A binder at this site on Ufm1-specific protease 1 (from Bilateria; the sequence may be a single domain of the protein) faced a mixed surface. Hydrophobic side chains from helices and a β-strand lay among acidic and basic ones, so covering the nonpolar area also meant accommodating charges that are costly to strip of water. A 66-residue minibinder was varied against this surface, each design being made from, and compared with, the best one so far, called the template. All structures and outcomes described here came from computational prediction of the interface, and none was measured.

Target sequence: MGDLVEDVHLDIPLPANESKSVLIRGSYFYYHYLCDGINDAGWGCGYRTLQTICSWIKRQLDIKKNYSAPKVPSINEIQKALVVMGDKDLQFIGSKQWIGSLEVAFCVEYFYKIQCRIIHCRNIQELHKHVNDITQHFMDFGSPIMMGGDKDCSSKGILGISETENGTFLLILDPHFQEHLKNREKLQSDGWIKWKNIDELDPSSFYNLCCPLIKSN

Starting binder: MTPAEAMEQFRAAYERMYYGEDGIADFVWLRSAPTPRGRERFFIVEDREGRRSLYDARGRLVERLN

Folding the sequences together gives this model.
Amino acid sequence: MGDLVEDVHLDIPLPANESKSVLIRGSYFYYHYLCDGINDAGWGCGYRTLQTICSWIKRQLDIKKNYSAPKVPSINEIQKALVVMGDKDLQFIGSKQWIGSLEVAFCVEYFYKIQCRIIHCRNIQELHKHVNDITQHFMDFGSPIMMGGDKDCSSKGILGISETENGTFLLILDPHFQEHLKNREKLQSDGWIKWKNIDELDPSSFYNLCCPLIKSN
Amino acid sequence: MTPAEAMEQFRAAYERMYYGEDGIADFVWLRSAPTPRGRERFFIVEDREGRRSLYDARGRLVERLN
């Protein structure tokens, strides 16, 4: 396993002409394809987004408590947990089946006892209606959000939101990176973490936003 | 009831709330709490107007919360 990059969004410029931006607070490690020697390309993005979120939650719990929170689970441990919970059959362990926002919420509660809010947007118009909810989430909690959609069939992290003269942008952390050599500046310049205009998302896709309800320190 | 059967009922209730014709819930929060009969699971469902309701694991309304 190569070293994971911490806080890959640091020092990324805000979108031009922004009037209000609210971002993740606290630290995390960027989990991505193949980052632990498992070849999960094409199916692992939900697991990697969950692991990134878990790394943030563990850091927050470790700060707040006089004991160490559970380690970030491996893909195998995530699959086993879903079977133990009764959500999946035994064949799920070791499979290449992806997970979505509901599985992410189950695992966050299972491993860390933290509840999640899931916001379901049937299309881009509904996502626009929830801009204030996303803004408030970062104001109140500061935790990373998992976004899944049916047309974009891939899990991504949301680390912030920015209102600008030219629309609303989300800070998107993309787990599909699968190279060994990595650093914050390269990841930013290649767009693995970037501000993306909401209107550039597929307009007919569903978007599920899994929001861990734990305040940052 | 087995853990697999309980989860199947829970997942079906969740999908009905989000993906059915009446699926307008913006928020589902999983909660497990002790009761006189042991630990039981609940949902808190919040609609687009901020109204919150408590549902049991079978998707039945237990209580209006606000």

The first design carried R11→F/A25→N. On the binder's first helix, R11 had formed salt bridges with target D87 and E103 and rested against L102, close to the like charge of K88, while A25, in a loop, had no lasting contact. Predicted binding was reduced. The variant could not be placed reliably on the target. Loss of the salt bridges was a plausible cause, although the two mutations were not separated.

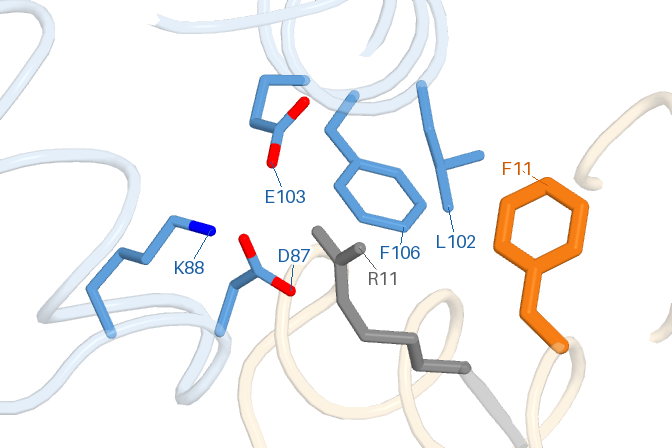
R11→F, with the variant laid onto the template's pose, showing the old side chain in gray, the new one in orange and target D87, K88, L102, E103 and F106 in blue. Each close-up shows one of several predicted models, with close polar atoms joined by dashes; the text counts only contacts that most of the models share.

Y14→I/Y18→L replaced two tyrosines on the same helix. Y14 had leaned on target L102, and Y18 had lain against H120 while hydrogen bonding to the backbone of I118. This design far outperformed the start in silico and became the template. Binder I14 now met target F106, L18 met I118 and H120, and E15 reached L102, though binder D26 came near the like charge of E126. Compact aliphatic side chains probably fitted this hydrophobic patch better than bulky phenols, but neither mutation could be credited alone.

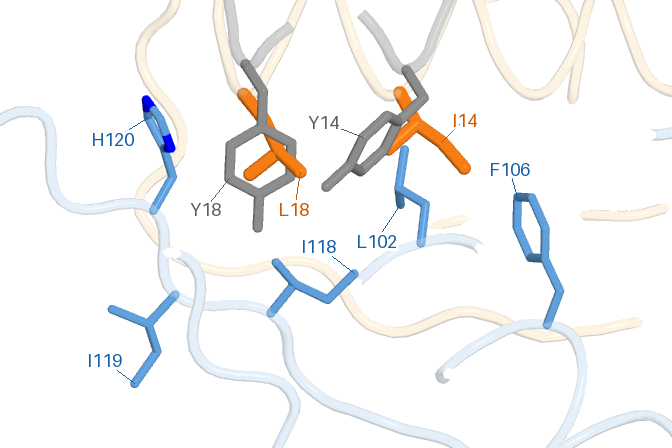
Y14→I/Y18→L beside target L102, F106, I118, I119 and H120.

V28→D altered the binder's first strand, where V28 had made a backbone-to-backbone hydrogen bond with target I118. Predicted affinity decreased sharply, and no dependable pose emerged. Valine favors β-structure, whereas aspartate does so poorly and is costly to bury, so the mutation may have undone the pairing between binder and target strands.

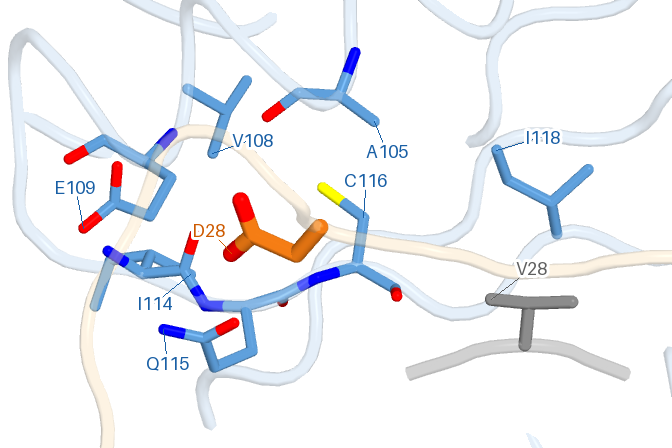
V28→D, laid onto the template's pose, with target A105, V108, E109, C116 and I118 among the residues drawn.

In P3→S/R11→E, the proline had only grazed target M85 and G86, while the arginine had paired with D87 and E103. The design underperformed the template by a wide margin in silico. S3 made no persistent contact, and E11 touched target F106 but sat near the negative charge of D87. Turning attraction into repulsion seemed the likelier cause, although a contribution from S3 could not be excluded.

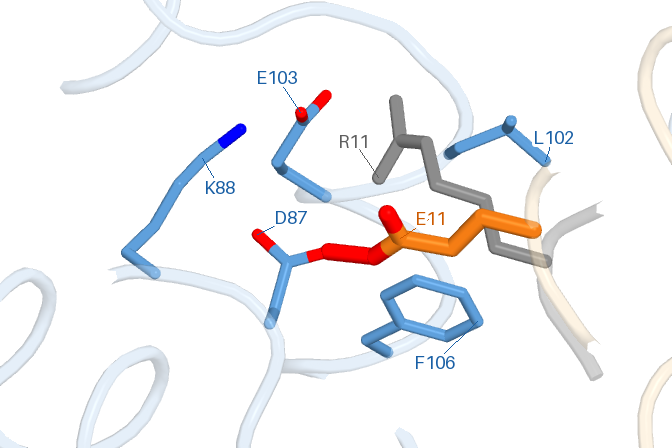
R11→E beside target D87, K88, L102, E103 and F106.

R11→I changed that arginine alone, with its salt bridges to target D87 and E103 and its contact with L102. Predicted affinity was much lower, and the binder's position became uncertain. Together with the phenylalanine and glutamate variants, this suggested that position 11 needed a long, positively charged side chain, for which hydrophobic bulk was no substitute.

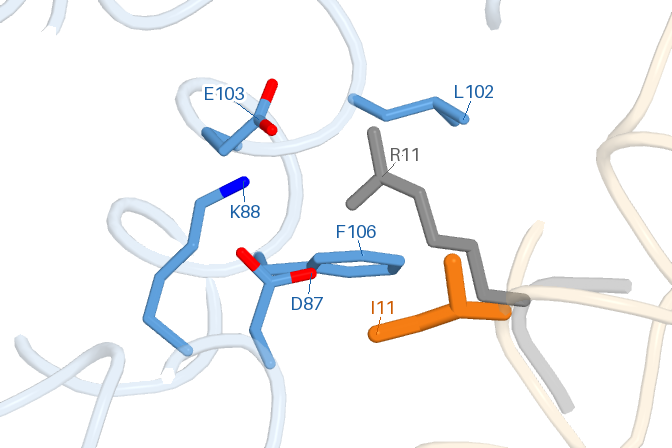
R11→I with target D87, K88, L102, E103 and F106.

Y19→G removed a helix side chain that had lain against target H120 and N208 and hydrogen bonded to the latter. Predicted binding was greatly reduced. No trustworthy arrangement of the complex was found. Glycine offered neither a ring nor a hydroxyl, and its flexibility may also have loosened the helix.

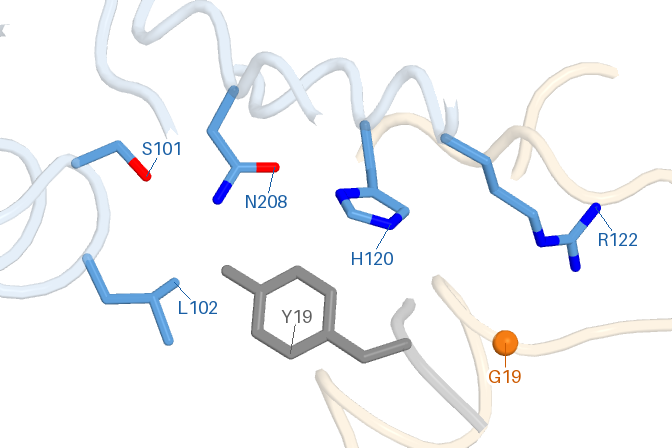
Y19→G near target S101, L102, H120, R122 and N208.

E8→R reversed the charge at a helix position that had no regular contact with the target. Predicted affinity increased, and the mutation was carried forward. R8 had no steady partner either, but the binder shifted. Its D26 left target E126 and H130 to form a salt bridge with R117, its I24 met H130, and its F27 lost contact with R117. The gain may have come from this rearrangement or from longer-range attraction to nearby acidic target residues, since direct contacts at position 8 did not explain it.

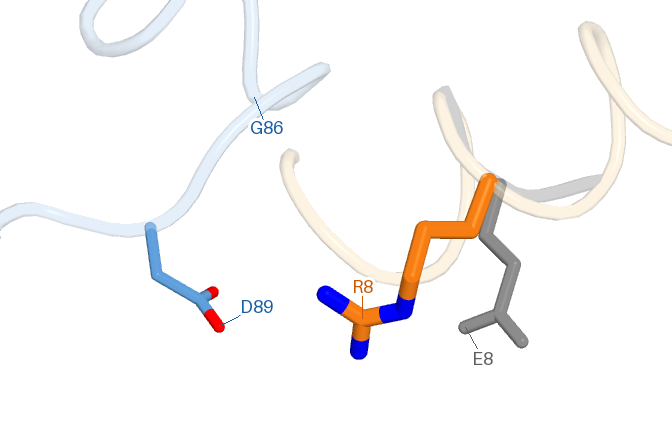
E8→R with target G86 and D89.

D22→K reversed another charge, at a loop residue that had only brushed target R122. Predicted binding was essentially unchanged, and the template was kept. K22 found no consistent partner, and binder V28 lost a contact with target Q115. Position 22 was probably too peripheral for its charge to matter much.

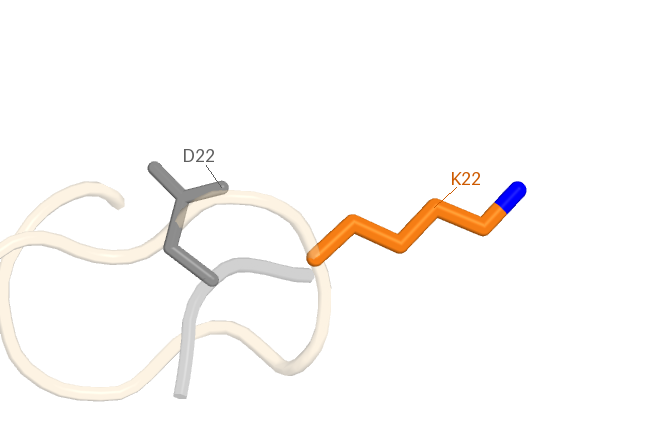
D22→K, with the old binder laid onto the new pose and no target residue close enough to be drawn.

Y19→N substituted a small amide for the tyrosine that contacted target H120 and hydrogen bonded to N208. The design underperformed in silico. N19 scarcely reached H120, and the hydrogen bond was gone. As with glycine, the likely lesson was that the position needed the reach and surface of the tyrosine ring.

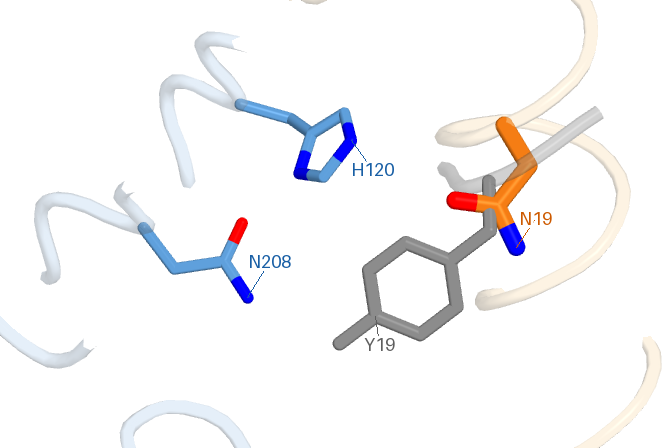
Y19→N beside target H120 and N208.

E15→R changed a helix residue that had rested on target L102. Predicted affinity was lower than the template's. R15 made only glancing contact with L102, although binder R8 gained a salt bridge with target D89. Weaker packing may have outweighed that gain, as a salt bridge exposed to water often contributes little.

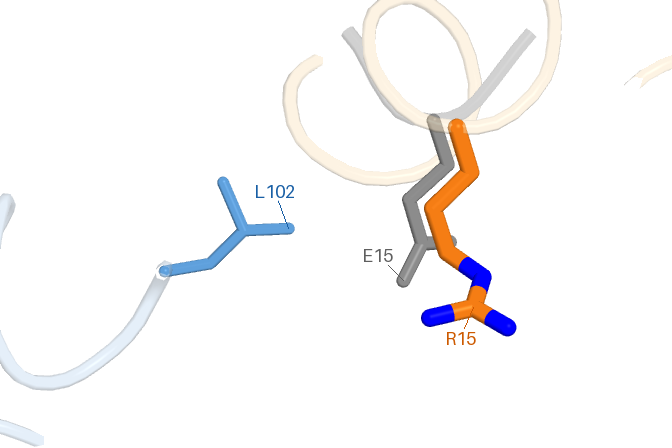
E15→R next to target L102.

L18→H put an imidazole in place of the leucine that had sat against target I118. A large decrease in predicted affinity followed. H18 contacted target H120 instead of I118. A polar ring was probably a poor cover for this nonpolar part of the target strand, a reading consistent with the earlier gain when Y18 was one of two tyrosines replaced.

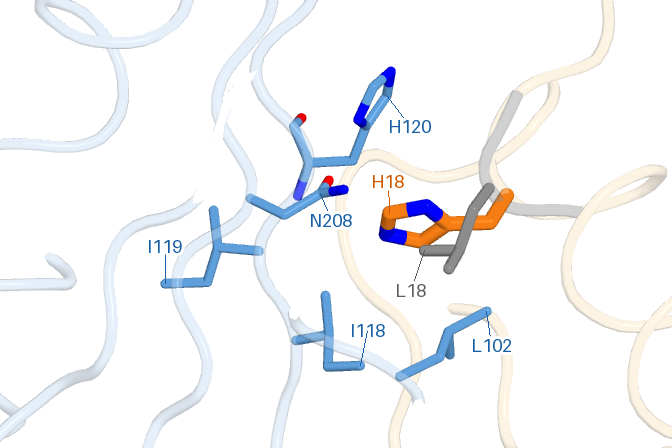
L18→H among target L102, I118, I119, H120 and N208.

F27→S shrank a strand residue that, in this template, had touched target L102 and I118 and shared a backbone hydrogen bond with I118. Predicted binding was greatly improved, and this design became the template. S27 lay against target R117 and hydrogen bonded to it, and the binder moved. Binder L18 and A25 gained backbone hydrogen bonds to target H120 and R122, respectively, and Y19 reached F206. Contacts of binder I14 with F106, L18 with I118 and I24 with H130 were lost. Removing the bulky ring may have let the binder settle along the target strand, trading some packing for better hydrogen bonding.

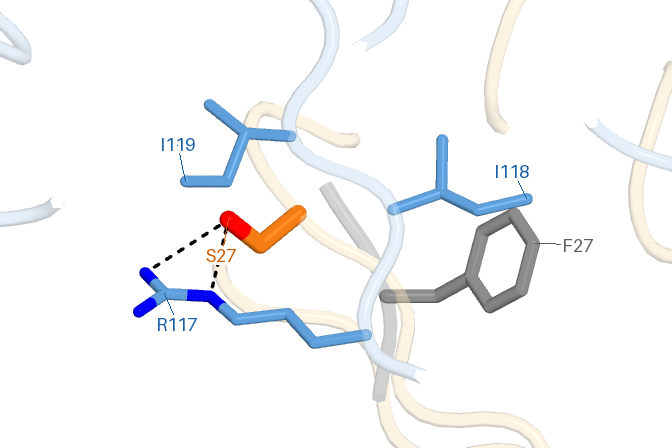
F27→S, with the old binder laid onto the new pose, beside target R117, I118 and I119.

Farther along the binder strand, S32→N replaced a serine that had a backbone hydrogen bond to target Q115. Predicted affinity stayed about the same, so the serine was retained. N32 touched target E109 and hydrogen bonded to it instead, apparently an even exchange of polar contacts.

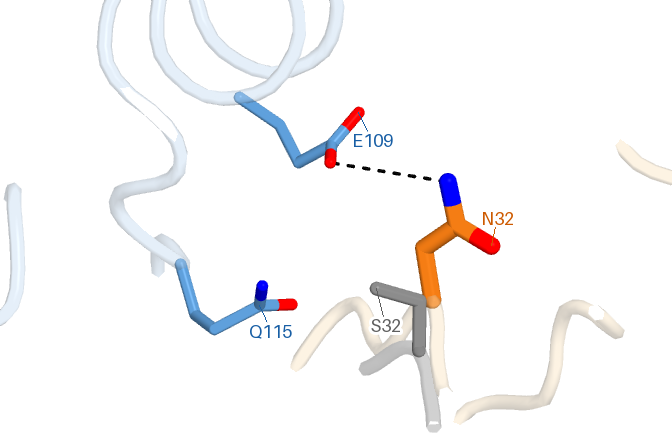
S32→N with target E109 and Q115.

R48→M removed a positive charge from a binder loop, where it had been close to target R122. The design performed on a par with the template in silico and was not carried forward. M48 just skimmed target K129. The repulsion between the arginines had presumably been weak, perhaps because solvent screened it.

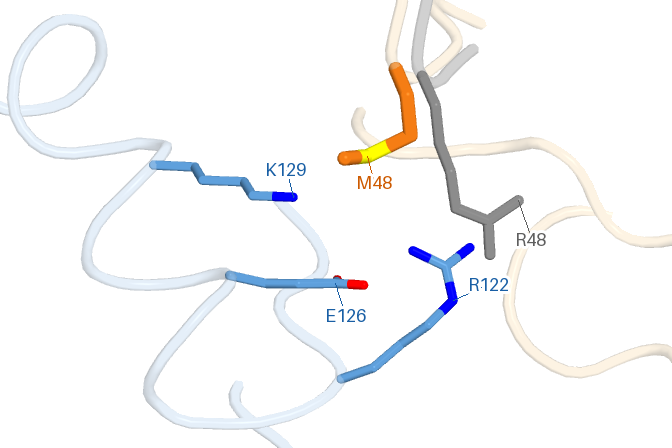
R48→M near target R122, E126 and K129.

A25→R/L30→K introduced two basic residues. A25 had made a backbone hydrogen bond to target R122, and L30 had covered F106 while pairing its backbone with that of C116. Predicted affinity decreased steeply. R25 had no stable contact, and K30 formed a salt bridge with target E109 in place of the leucine's interactions. Binder L18 regained I118 but lost its hydrogen bond to H120, Y19 left F206, and D26 lost a salt bridge with R122. Either a charge beside the hydrophobic F106 or an arginine near the basic R122 could have disturbed the strand pairing, and their effects were not separable.

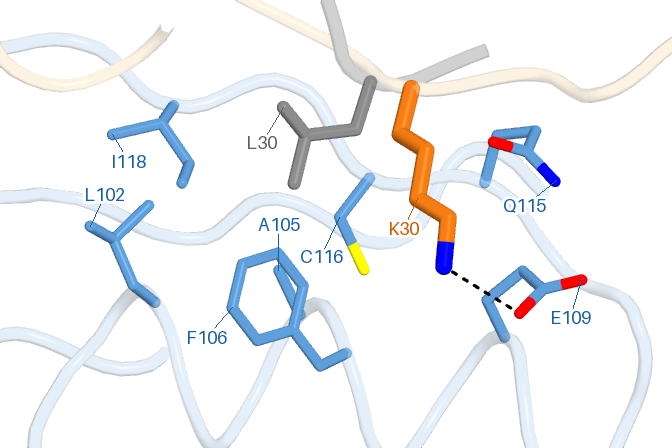
L30→K with target L102, A105, F106, E109, Q115, C116 and I118.

In I14→K/S32→N, the isoleucine had been in only faint contact with target L102, and the serine had its backbone hydrogen bond to Q115. Predicted binding was reduced. K14 formed salt bridges with target D87 and E103 and lay against L102 and F106, near K88, while N32 hydrogen bonded with E109, Q115 and the backbone of K113. The pose moved, so that binder M7 lost M85, D87 and F106 and binder F10 met M85, G86 and D87. Since S32→N alone had been neutral, the lysine was the likelier cause. It may have competed with R11 for the same acids while bringing a charge onto a hydrophobic patch.

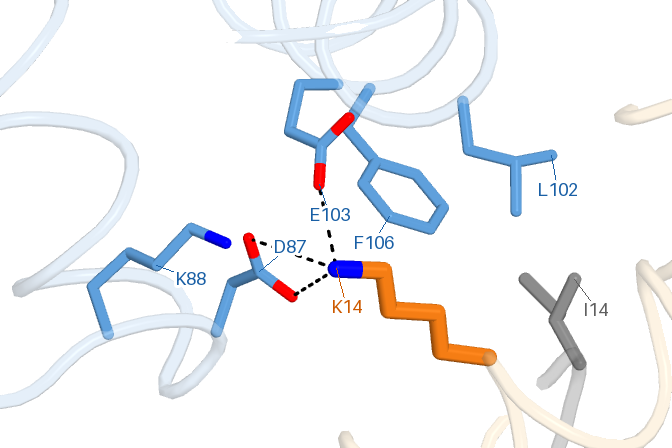
I14→K, with the old binder laid onto the new pose, beside target D87, K88, L102, E103 and F106.

The best design overall carried E8→R/Y14→I/Y18→L/F27→S. It far outperformed the start in silico, and its interface was predicted with confidence.

Final binder: MTPAEAMRQFRAAIERMLYGEDGIADSVWLRSAPTPRGRERFFIVEDREGRRSLYDARGRLVERLN

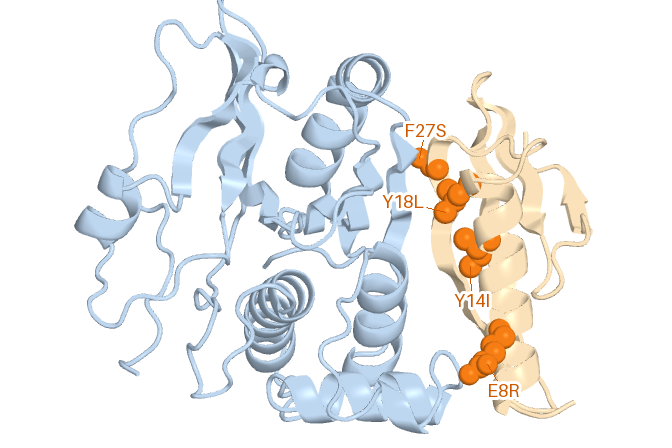
The whole final complex, with the target in pale blue, the binder in pale orange and the side chains that differ from the start as orange spheres.

Taken together, the predictions favored a binder that laid a helix across target L102 and F106 and paired a strand with the target's own. On the helix, they favored arginine at 11 to bridge target D87 and E103, hydrophobic M7 and F10 against F106, aliphatic residues at 14 and 18, and tyrosine at 19 to reach H120, F206 and N208. Glutamate did better than arginine at 15, while the reverse held at 8, where arginine hydrogen bonded to the backbone of target G86 in the final model.

Along the strand, the backbones of binder D26, V28 and L30 paired with target H120, I118 and C116, and D26 also formed salt bridges with R122 and K129. The predictions favored a small polar side chain at 27, facing target R117, and nonpolar ones at 28 and probably 30. They disfavored losing the positive charge at 11, shortening 19, placing histidine at 18 or aspartate at 28 and, less certainly, putting lysine at 14 or 30, where new salt bridges came with lower predicted affinity. The substitutions tried at 22, 32 and 48 made little difference on their own.